The target is an ANTAR domain-containing protein from Actinomycetota, and the sequence used here may be just one domain of it.

Target sequence: MANPGRLQRQALTAVERSIEALGRGDPVSARMAIATALDRDQTGIYVGMADAVDLAAGMLEREEPVSDEAWSHLADAVGPGPLQALVEAVRH

The binder is a nanobody of 116 residues, numbered straight along its chain and not by an antibody scheme.

Starting sequence: EVQLVESGGGQVETGGSLRLSCQASGSTLSKYTMAWFRQRPGKEREFVATILRYGGLTTYGSSVKGRFTISRDNAKSTVYLQMNSLKPEDTAVYYCYAQRNGRPSWGQGTQVTVSS

A model of the two together, with the target as the first chain:
Amino acid sequence: MANPGRLQRQALTAVERSIEALGRGDPVSARMAIATALDRDQTGIYVGMADAVDLAAGMLEREEPVSDEAWSHLADAVGPGPLQALVEAVRH
Amino acid sequence: EVQLVESGGGQVETGGSLRLSCQASGSTLSKYTMAWFRQRPGKEREFVATILRYGGLTTYGSSVKGRFTISRDNAKSTVYLQMNSLKPEDTAVYYCYAQRNGRPSWGQGTQVTVSS
């Protein structure tokens, strides 16, 4: 059985991949990665992020750029720290 | 501030079904991303299901996919978890979870016990 700390670390990796997928305009990969993150999330900290990812992915599916509001929702959902820095880096 | 109260837990035999309810008060449910988590005996809390605020899409933990269904009724301020084909390993305390603007809210939990 997987170590609980290992599962949460896997959730973080999946979150990073979801953010990167949004940055490259890939809504399918972004949604798949966030689903993986939630499956491994033992604390609930990524639940709000899933909502923000779905909003952004929907824009990309409609062939629209991710709006500044959607990027800001994602940045807020992940909170201050390395994930927020990643969000800012990919939103350029 | 939203307050969450779970109900519908209890004892059921393997293969049976239960429907959990989570009643929200103090705020409008439609503004929240809603989820269920559970804590099995001797285990860390784990993700069960979420229903996203935008678009109403649902996501499930791998151990329950295909057997559990999350839904919401915003007019009744209620989130449901329909649990079918229950197994003894589904025995756990089930927690309703709501999040808005980075602030989590947890219910007190409801016990589900699945006997063989």

The site of interest covers a helical stretch of the target from Arg31 to Asp39, a loop from Asp41 to Ile45, and a second helical stretch from Val47 to Leu55. Every structure and binding effect here is computed, so however plausible, none is a measurement.

Each variant is made from the baseline, meaning the best design so far, and compared with it. The first baseline is the starting nanobody, which has no reliably modelled position on the target.

## Variant 1: Y54V/Q99K

Is binding to the target diminished in the Y54V/Q99K variant?

Prediction: Yes, diminished. The binder's CDR2 trades aromatic Tyr54 for a short, branched valine, while CDR3 gains a positive charge at position 99. Neither this variant nor the baseline docks convincingly, so contacts cannot explain the decline.

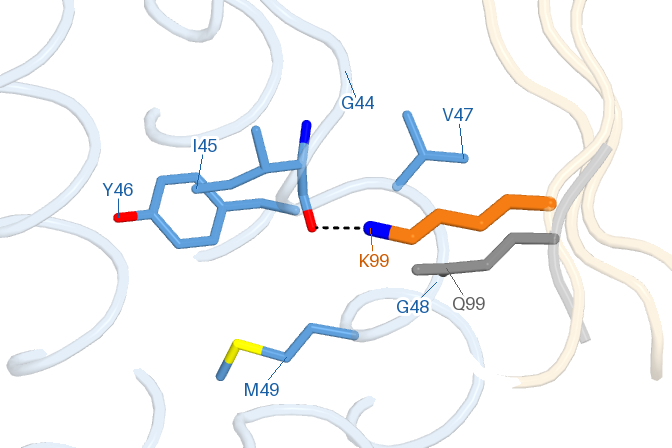
Q99K near target residues Gly44 to Met49, with the old side chain in gray, the new one in orange and the target's residues in blue. Only one of the repeated predictions is pictured each time, with dashes for its possible hydrogen bonds; the discussion ignores those that don't recur across predictions.

## Variant 2: T33F/T50S

Suppose someone swaps in T33F/T50S. Would that be an upgrade for binding?

Prediction: No, a downgrade. The binder's Thr33 in CDR1 gives way to a large hydrophobic ring, and Thr50 in CDR2 loses a methyl group. Placement remains uncertain, and the two effects cannot be separated.

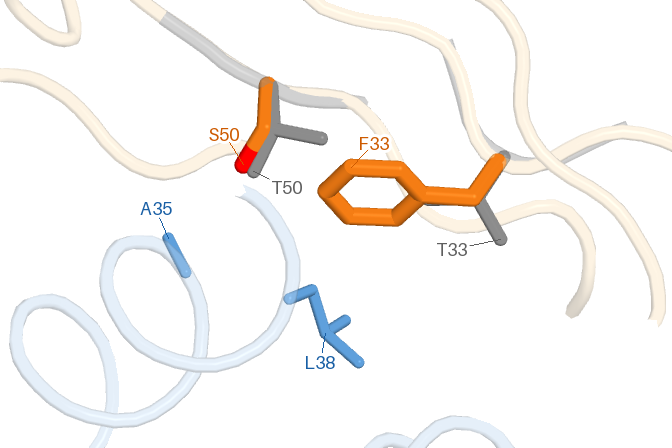
T33F/T50S with target Ala35 and Leu38, the old binder overlaid on the new pose.

## Variant 3: A35I/R53H

Where does A35I/R53H stand relative to the baseline in binding the target?

Prediction: Behind it. Isoleucine adds bulk at the binder's position 35 in CDR1, and histidine replaces the long, positive Arg53 in CDR2. Giving up that charge could be costly at a site rich in aspartates, but there is no dependable pose to confirm it.

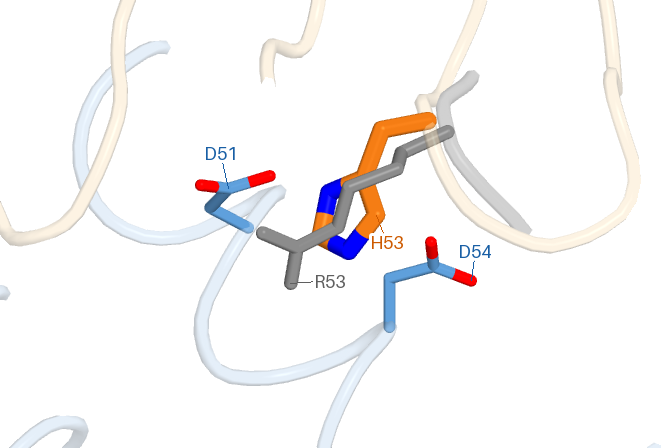
R53H with target Asp51 and Asp54, the old binder overlaid on the new pose.

## Variant 4: L52H/Y54N

If L52H/Y54N were the only difference from the baseline, would binding remain the same?

Prediction: No, it would decrease. Both replacements make the binder's CDR2 more polar, removing a greasy leucine and a broad tyrosine ring. Less surface to bury is a possible cause, though the model offers no trustworthy contacts.

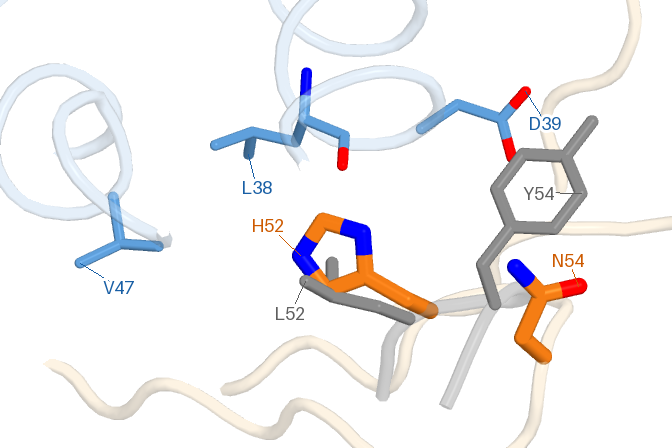
L52H/Y54N with target Leu38, Asp39 and Val47, the old binder overlaid on the new pose.

## Variant 5: A35Y/Y54R

How would you characterise the binding outcome of A35Y/Y54R?

Prediction: Impaired binding. The binder's tiny Ala35 becomes a bulky tyrosine, and Tyr54 becomes arginine. Extra positive charge might seem a natural match for an acidic site, yet this pair leaves the docking unresolved.

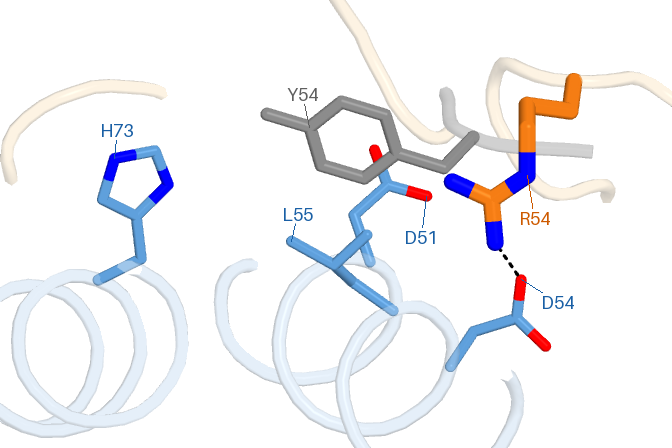
Y54R with target Asp51, Asp54, Leu55 and His73.

## Variant 6: T50N/L52Y

Does T50N/L52Y sacrifice binding strength?

Prediction: Yes, strength is sacrificed. Within the binder's CDR2, position 50 gains a polar amide and position 52 an aromatic ring. With both changed and no settled interface to inspect, neither can be singled out.

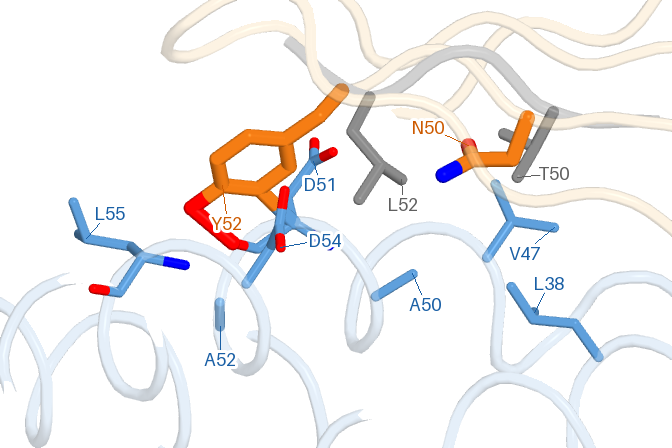
T50N/L52Y with target Leu38, Val47, Ala50, Asp51, Asp54 and Leu55.

## Variant 7: T50W/L52I

Does the T50W/L52I variant bind the target less well?

Prediction: Yes, less well. The binder's Leu52 only changes its branching, whereas Thr50 becomes the largest side chain available. Tryptophan is the more drastic replacement, but the uncertain pose cannot show whether it crowds anything.

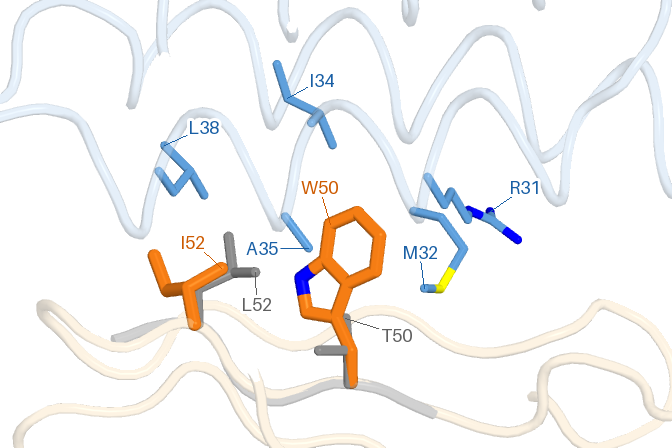
T50W/L52I with target Arg31, Met32, Ile34, Ala35 and Leu38, the old binder overlaid on the new pose.

## Variant 8: T33R/Y97W

Suppose T33R/Y97W goes in. Is that an upgrade for binding?

Prediction: No, a downgrade. A long, charged arginine replaces the binder's Thr33, and Tyr97 at the base of CDR3 grows into tryptophan. The added reach produces no credible docking, leaving the cause open.

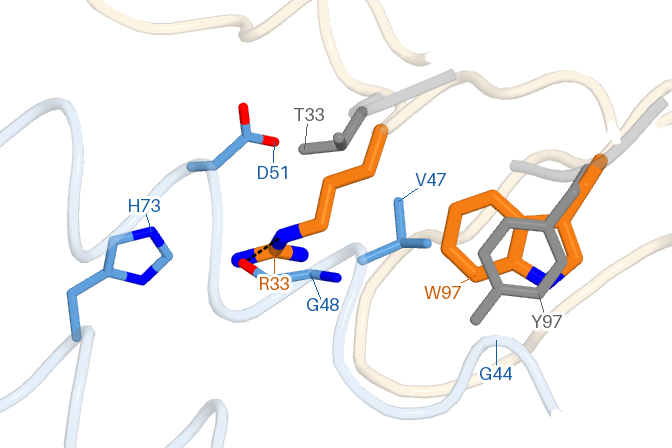
T33R/Y97W with target Gly44, Val47, Gly48, Asp51 and His73.

## Variant 9: T50W

Where does T50W by itself stand against the baseline for binding?

Prediction: Behind it. Tryptophan at the binder's position 50 is therefore unfavorable even without L52I. Its size may be the problem, although that inference has no reliable contacts to support it.

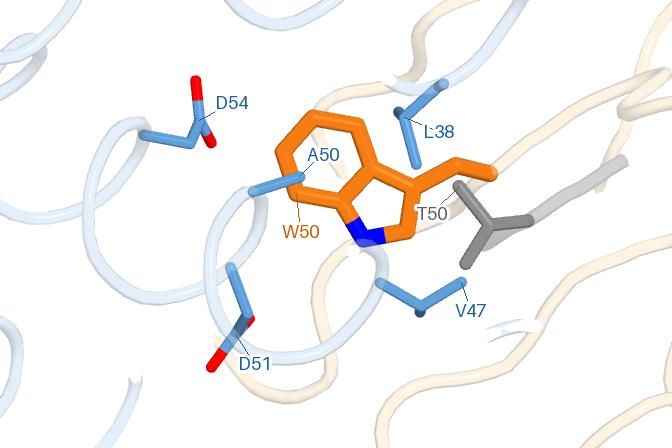
T50W with target Leu38, Val47, Ala50, Asp51 and Asp54.

## Variant 10: T33W/R53A

With T33W/R53A as the only difference, would binding stay the same?

Prediction: No, it would decrease. This pair adds bulk to the binder's CDR1 and strips a positive charge from CDR2. The nanobody again finds no clear footing, and the starting design remains the baseline.

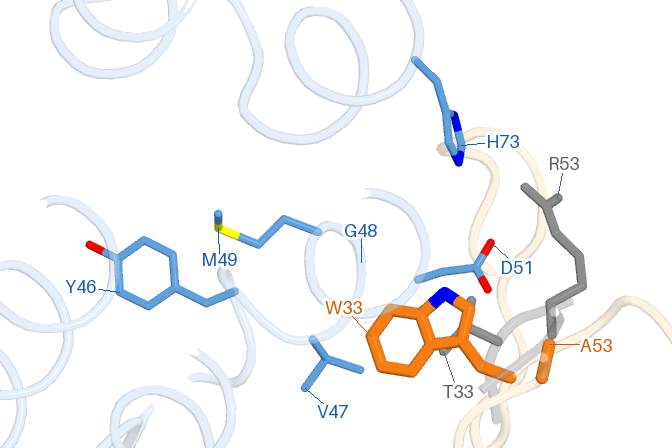
T33W/R53A with target Tyr46 to Met49, Asp51 and His73.

## Variant 11: Y54F/Q99Y

What is the binding outcome of Y54F/Q99Y?

Prediction: Greatly improved binding. Where the baseline has no dependable placement, this variant takes up a well-defined one. The binder's Phe54 rests against target Leu55, and its Tyr99 lies over target Gly48.

Both pairings make chemical sense. Removing the hydroxyl at position 54 leaves a purely hydrophobic ring to meet a leucine. Glycine has no side chain, so it exposes a patch of helix that a flat tyrosine ring can cover. The earlier valine, asparagine and arginine at 54 and lysine at 99 all lack such rings. The replacements arrive together and cannot be credited separately, and both enter the new baseline.

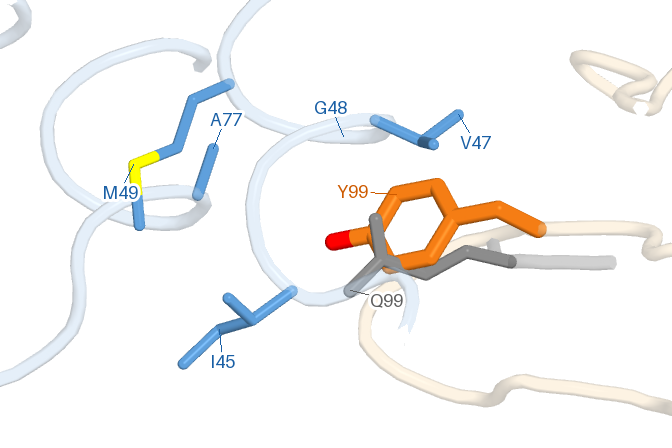
Q99Y with target Ile45, Val47, Gly48, Met49 and Ala77.

## Variant 12: T50L/R53A

Does T50L/R53A give up binding strength?

Prediction: Yes, it does. The binder's Thr50 only grazes target Leu38 and Val47, and leucine fits against them more fully. However, the binder's Arg53 forms a salt bridge with target Asp51, while alanine makes no lasting contact. Elsewhere, the binder's Tyr99 picks up target Val47, and framework residue Phe47 loses touch with target Asp41.

The lost charge pairing plausibly outweighs the added hydrophobic contact, though neither replacement is tested alone. The baseline keeps Thr50 and Arg53.

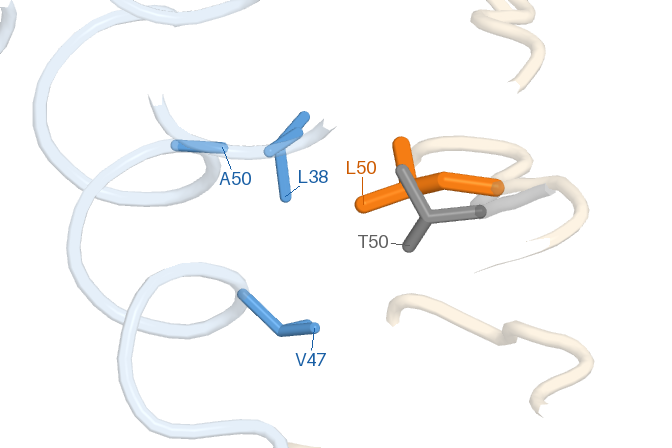
T50L with target Leu38, Val47 and Ala50.

## Variant 13: T33I

Is binding diminished in the T33I variant?

Prediction: Yes, diminished. The binder's Thr33 sits against target Val47 and Asp51 and hydrogen-bonds to the latter. Isoleucine touches the same residues but cannot make that bond. A larger, greasy side chain beside a charged carboxylate is probably a poor match, and the replacement is dropped.

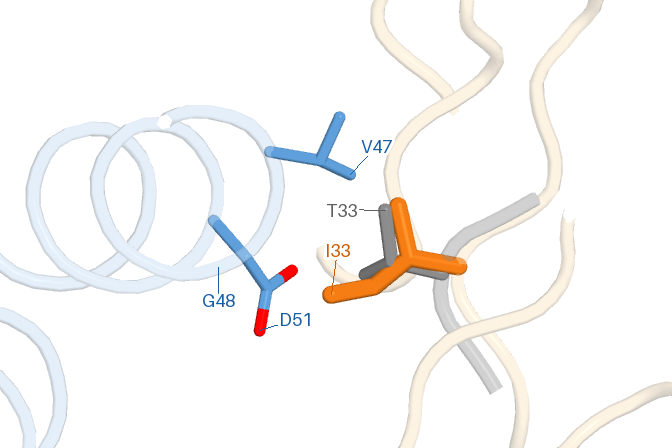
T33I with target Val47, Gly48 and Asp51.

## Variant 14: T33S

Suppose someone swaps in T33S. Would binding get an upgrade?

Prediction: Yes, an upgrade. Serine at the binder's position 33 keeps the hydrogen bond to target Asp51 while shedding threonine's close packing against Val47 and Asp51. Less contact can evidently be better. The likely reading is that this spot is tight and suits a small, polar residue, which also fits the losing variants carrying phenylalanine, arginine, tryptophan or isoleucine here. Ser33 joins the baseline.

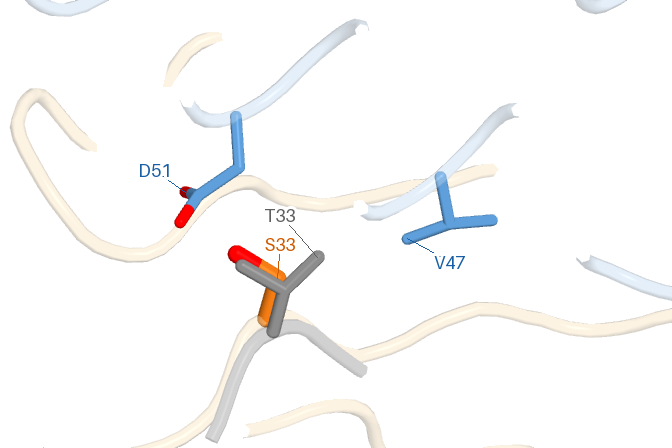
T33S with target Val47 and Asp51.

## Variant 15: S33N/R53V

How does S33N/R53V compare with the baseline in binding the target?

Prediction: Far behind it. In the baseline, the binder's Ser33 hydrogen-bonds to target Asp51, and Arg53 holds the same residue through a salt bridge and a backbone hydrogen bond. With a larger asparagine and an uncharged valine in their places, the defined pose disappears. Disturbing both partners of Asp51 at once is a plausible cause, and neither replacement is kept.

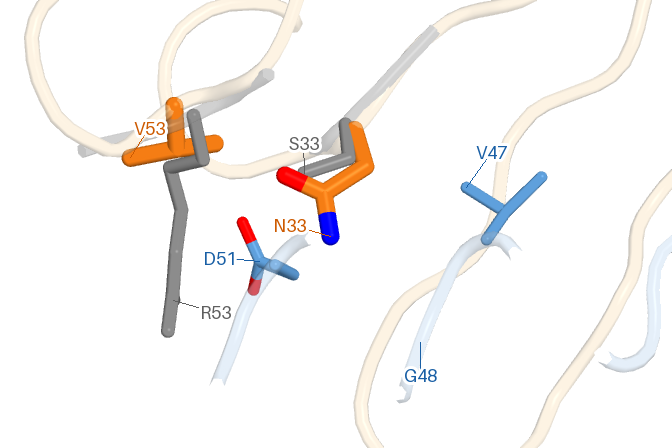
S33N/R53V with target Val47, Gly48 and Asp51, the variant overlaid on the earlier design's pose.

## Variant 16: L52Y/L57S

If L52Y/L57S were the only change to the baseline, would binding remain the same?

Prediction: No, it would increase. The binder's Tyr52 covers target Ala50, Asp51 and Asp54, just as leucine does. Nearby in CDR2, Leu57 leans on target Asp54, whereas serine only brushes Asp54 and Arg31. The binder's Ala35 gains contact with target Val47, and Ser33 loses its hydrogen bond to Asp51, so that bond appears dispensable here.

Tyrosine and serine may suit this charged surface better than leucines do, but the contacts do not settle which matters. L52Y also appears in the losing T50N/L52Y variant, with a different partner and baseline, so its value may depend on context. Both replacements are carried forward.

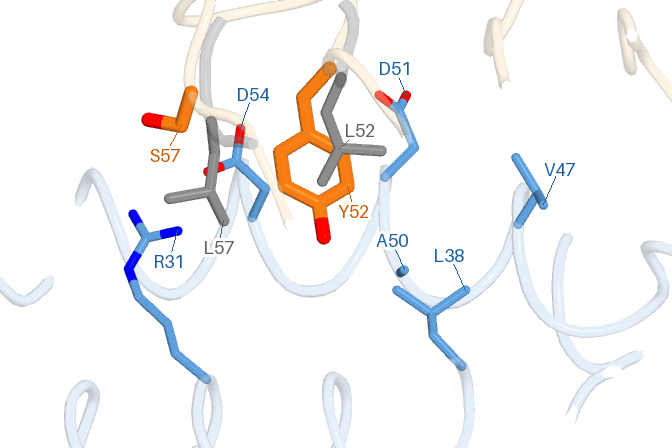
L52Y/L57S with target Arg31, Leu38, Val47, Ala50, Asp51 and Asp54.

## What the target wants

The best design overall carries T33S/L52Y/Y54F/L57S/Q99Y. It is predicted to bind far better than the start, with a confidently modelled interface.

Final sequence: EVQLVESGGGQVETGGSLRLSCQASGSTLSKYSMAWFRQRPGKEREFVATIYRFGGSTTYGSSVKGRFTISRDNAKSTVYLQMNSLKPEDTAVYYCYAYRNGRPSWGQGTQVTVSS

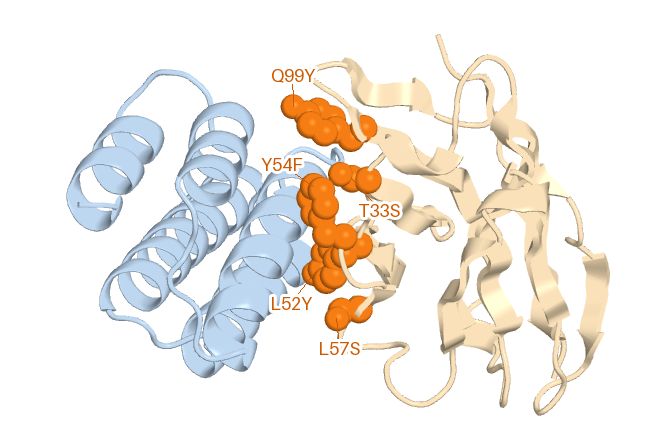
The whole final complex, with the target in pale blue, the binder in pale orange and the side chains that differ from the start as orange spheres.

The predictions favor aromatic rings along the target's second helical stretch: binder Phe54 against Leu55, Tyr99 over Gly48, and Tyr52 across Ala50, Asp51 and Asp54. Between them, target Asp51 is best served by a positive partner, the binder's Arg53, with a small serine alongside at position 33. A small, polar residue at binder position 57 is favored in combination with Tyr52.

Unchanged residues complete the modelled interface. The binder's Ala35, Phe37 and Tyr97 gather around target Val47, with Tyr97 also hydrogen-bonding to the backbone of Gly44. Binder Phe47 and Thr59 cover target Leu38, and Phe47 makes a backbone-to-backbone hydrogen bond with Asp41. Binder Ser62 hydrogen-bonds to target Asp39, while Glu44 and Trp106 meet the target loop at Gln42 and Thr43, respectively. Much of this comes from the framework and is untested by replacement.

The predictions argue against bulk at binder position 33 and tryptophan at 50. More tentatively, since the evidence comes from paired replacements, they discourage removing Arg53, enlarging Ala35, moving away from Thr50 or giving up the ring at 54. They favor a binder that lays flat rings on the exposed helix and meets Asp51 with a positive charge without crowding it.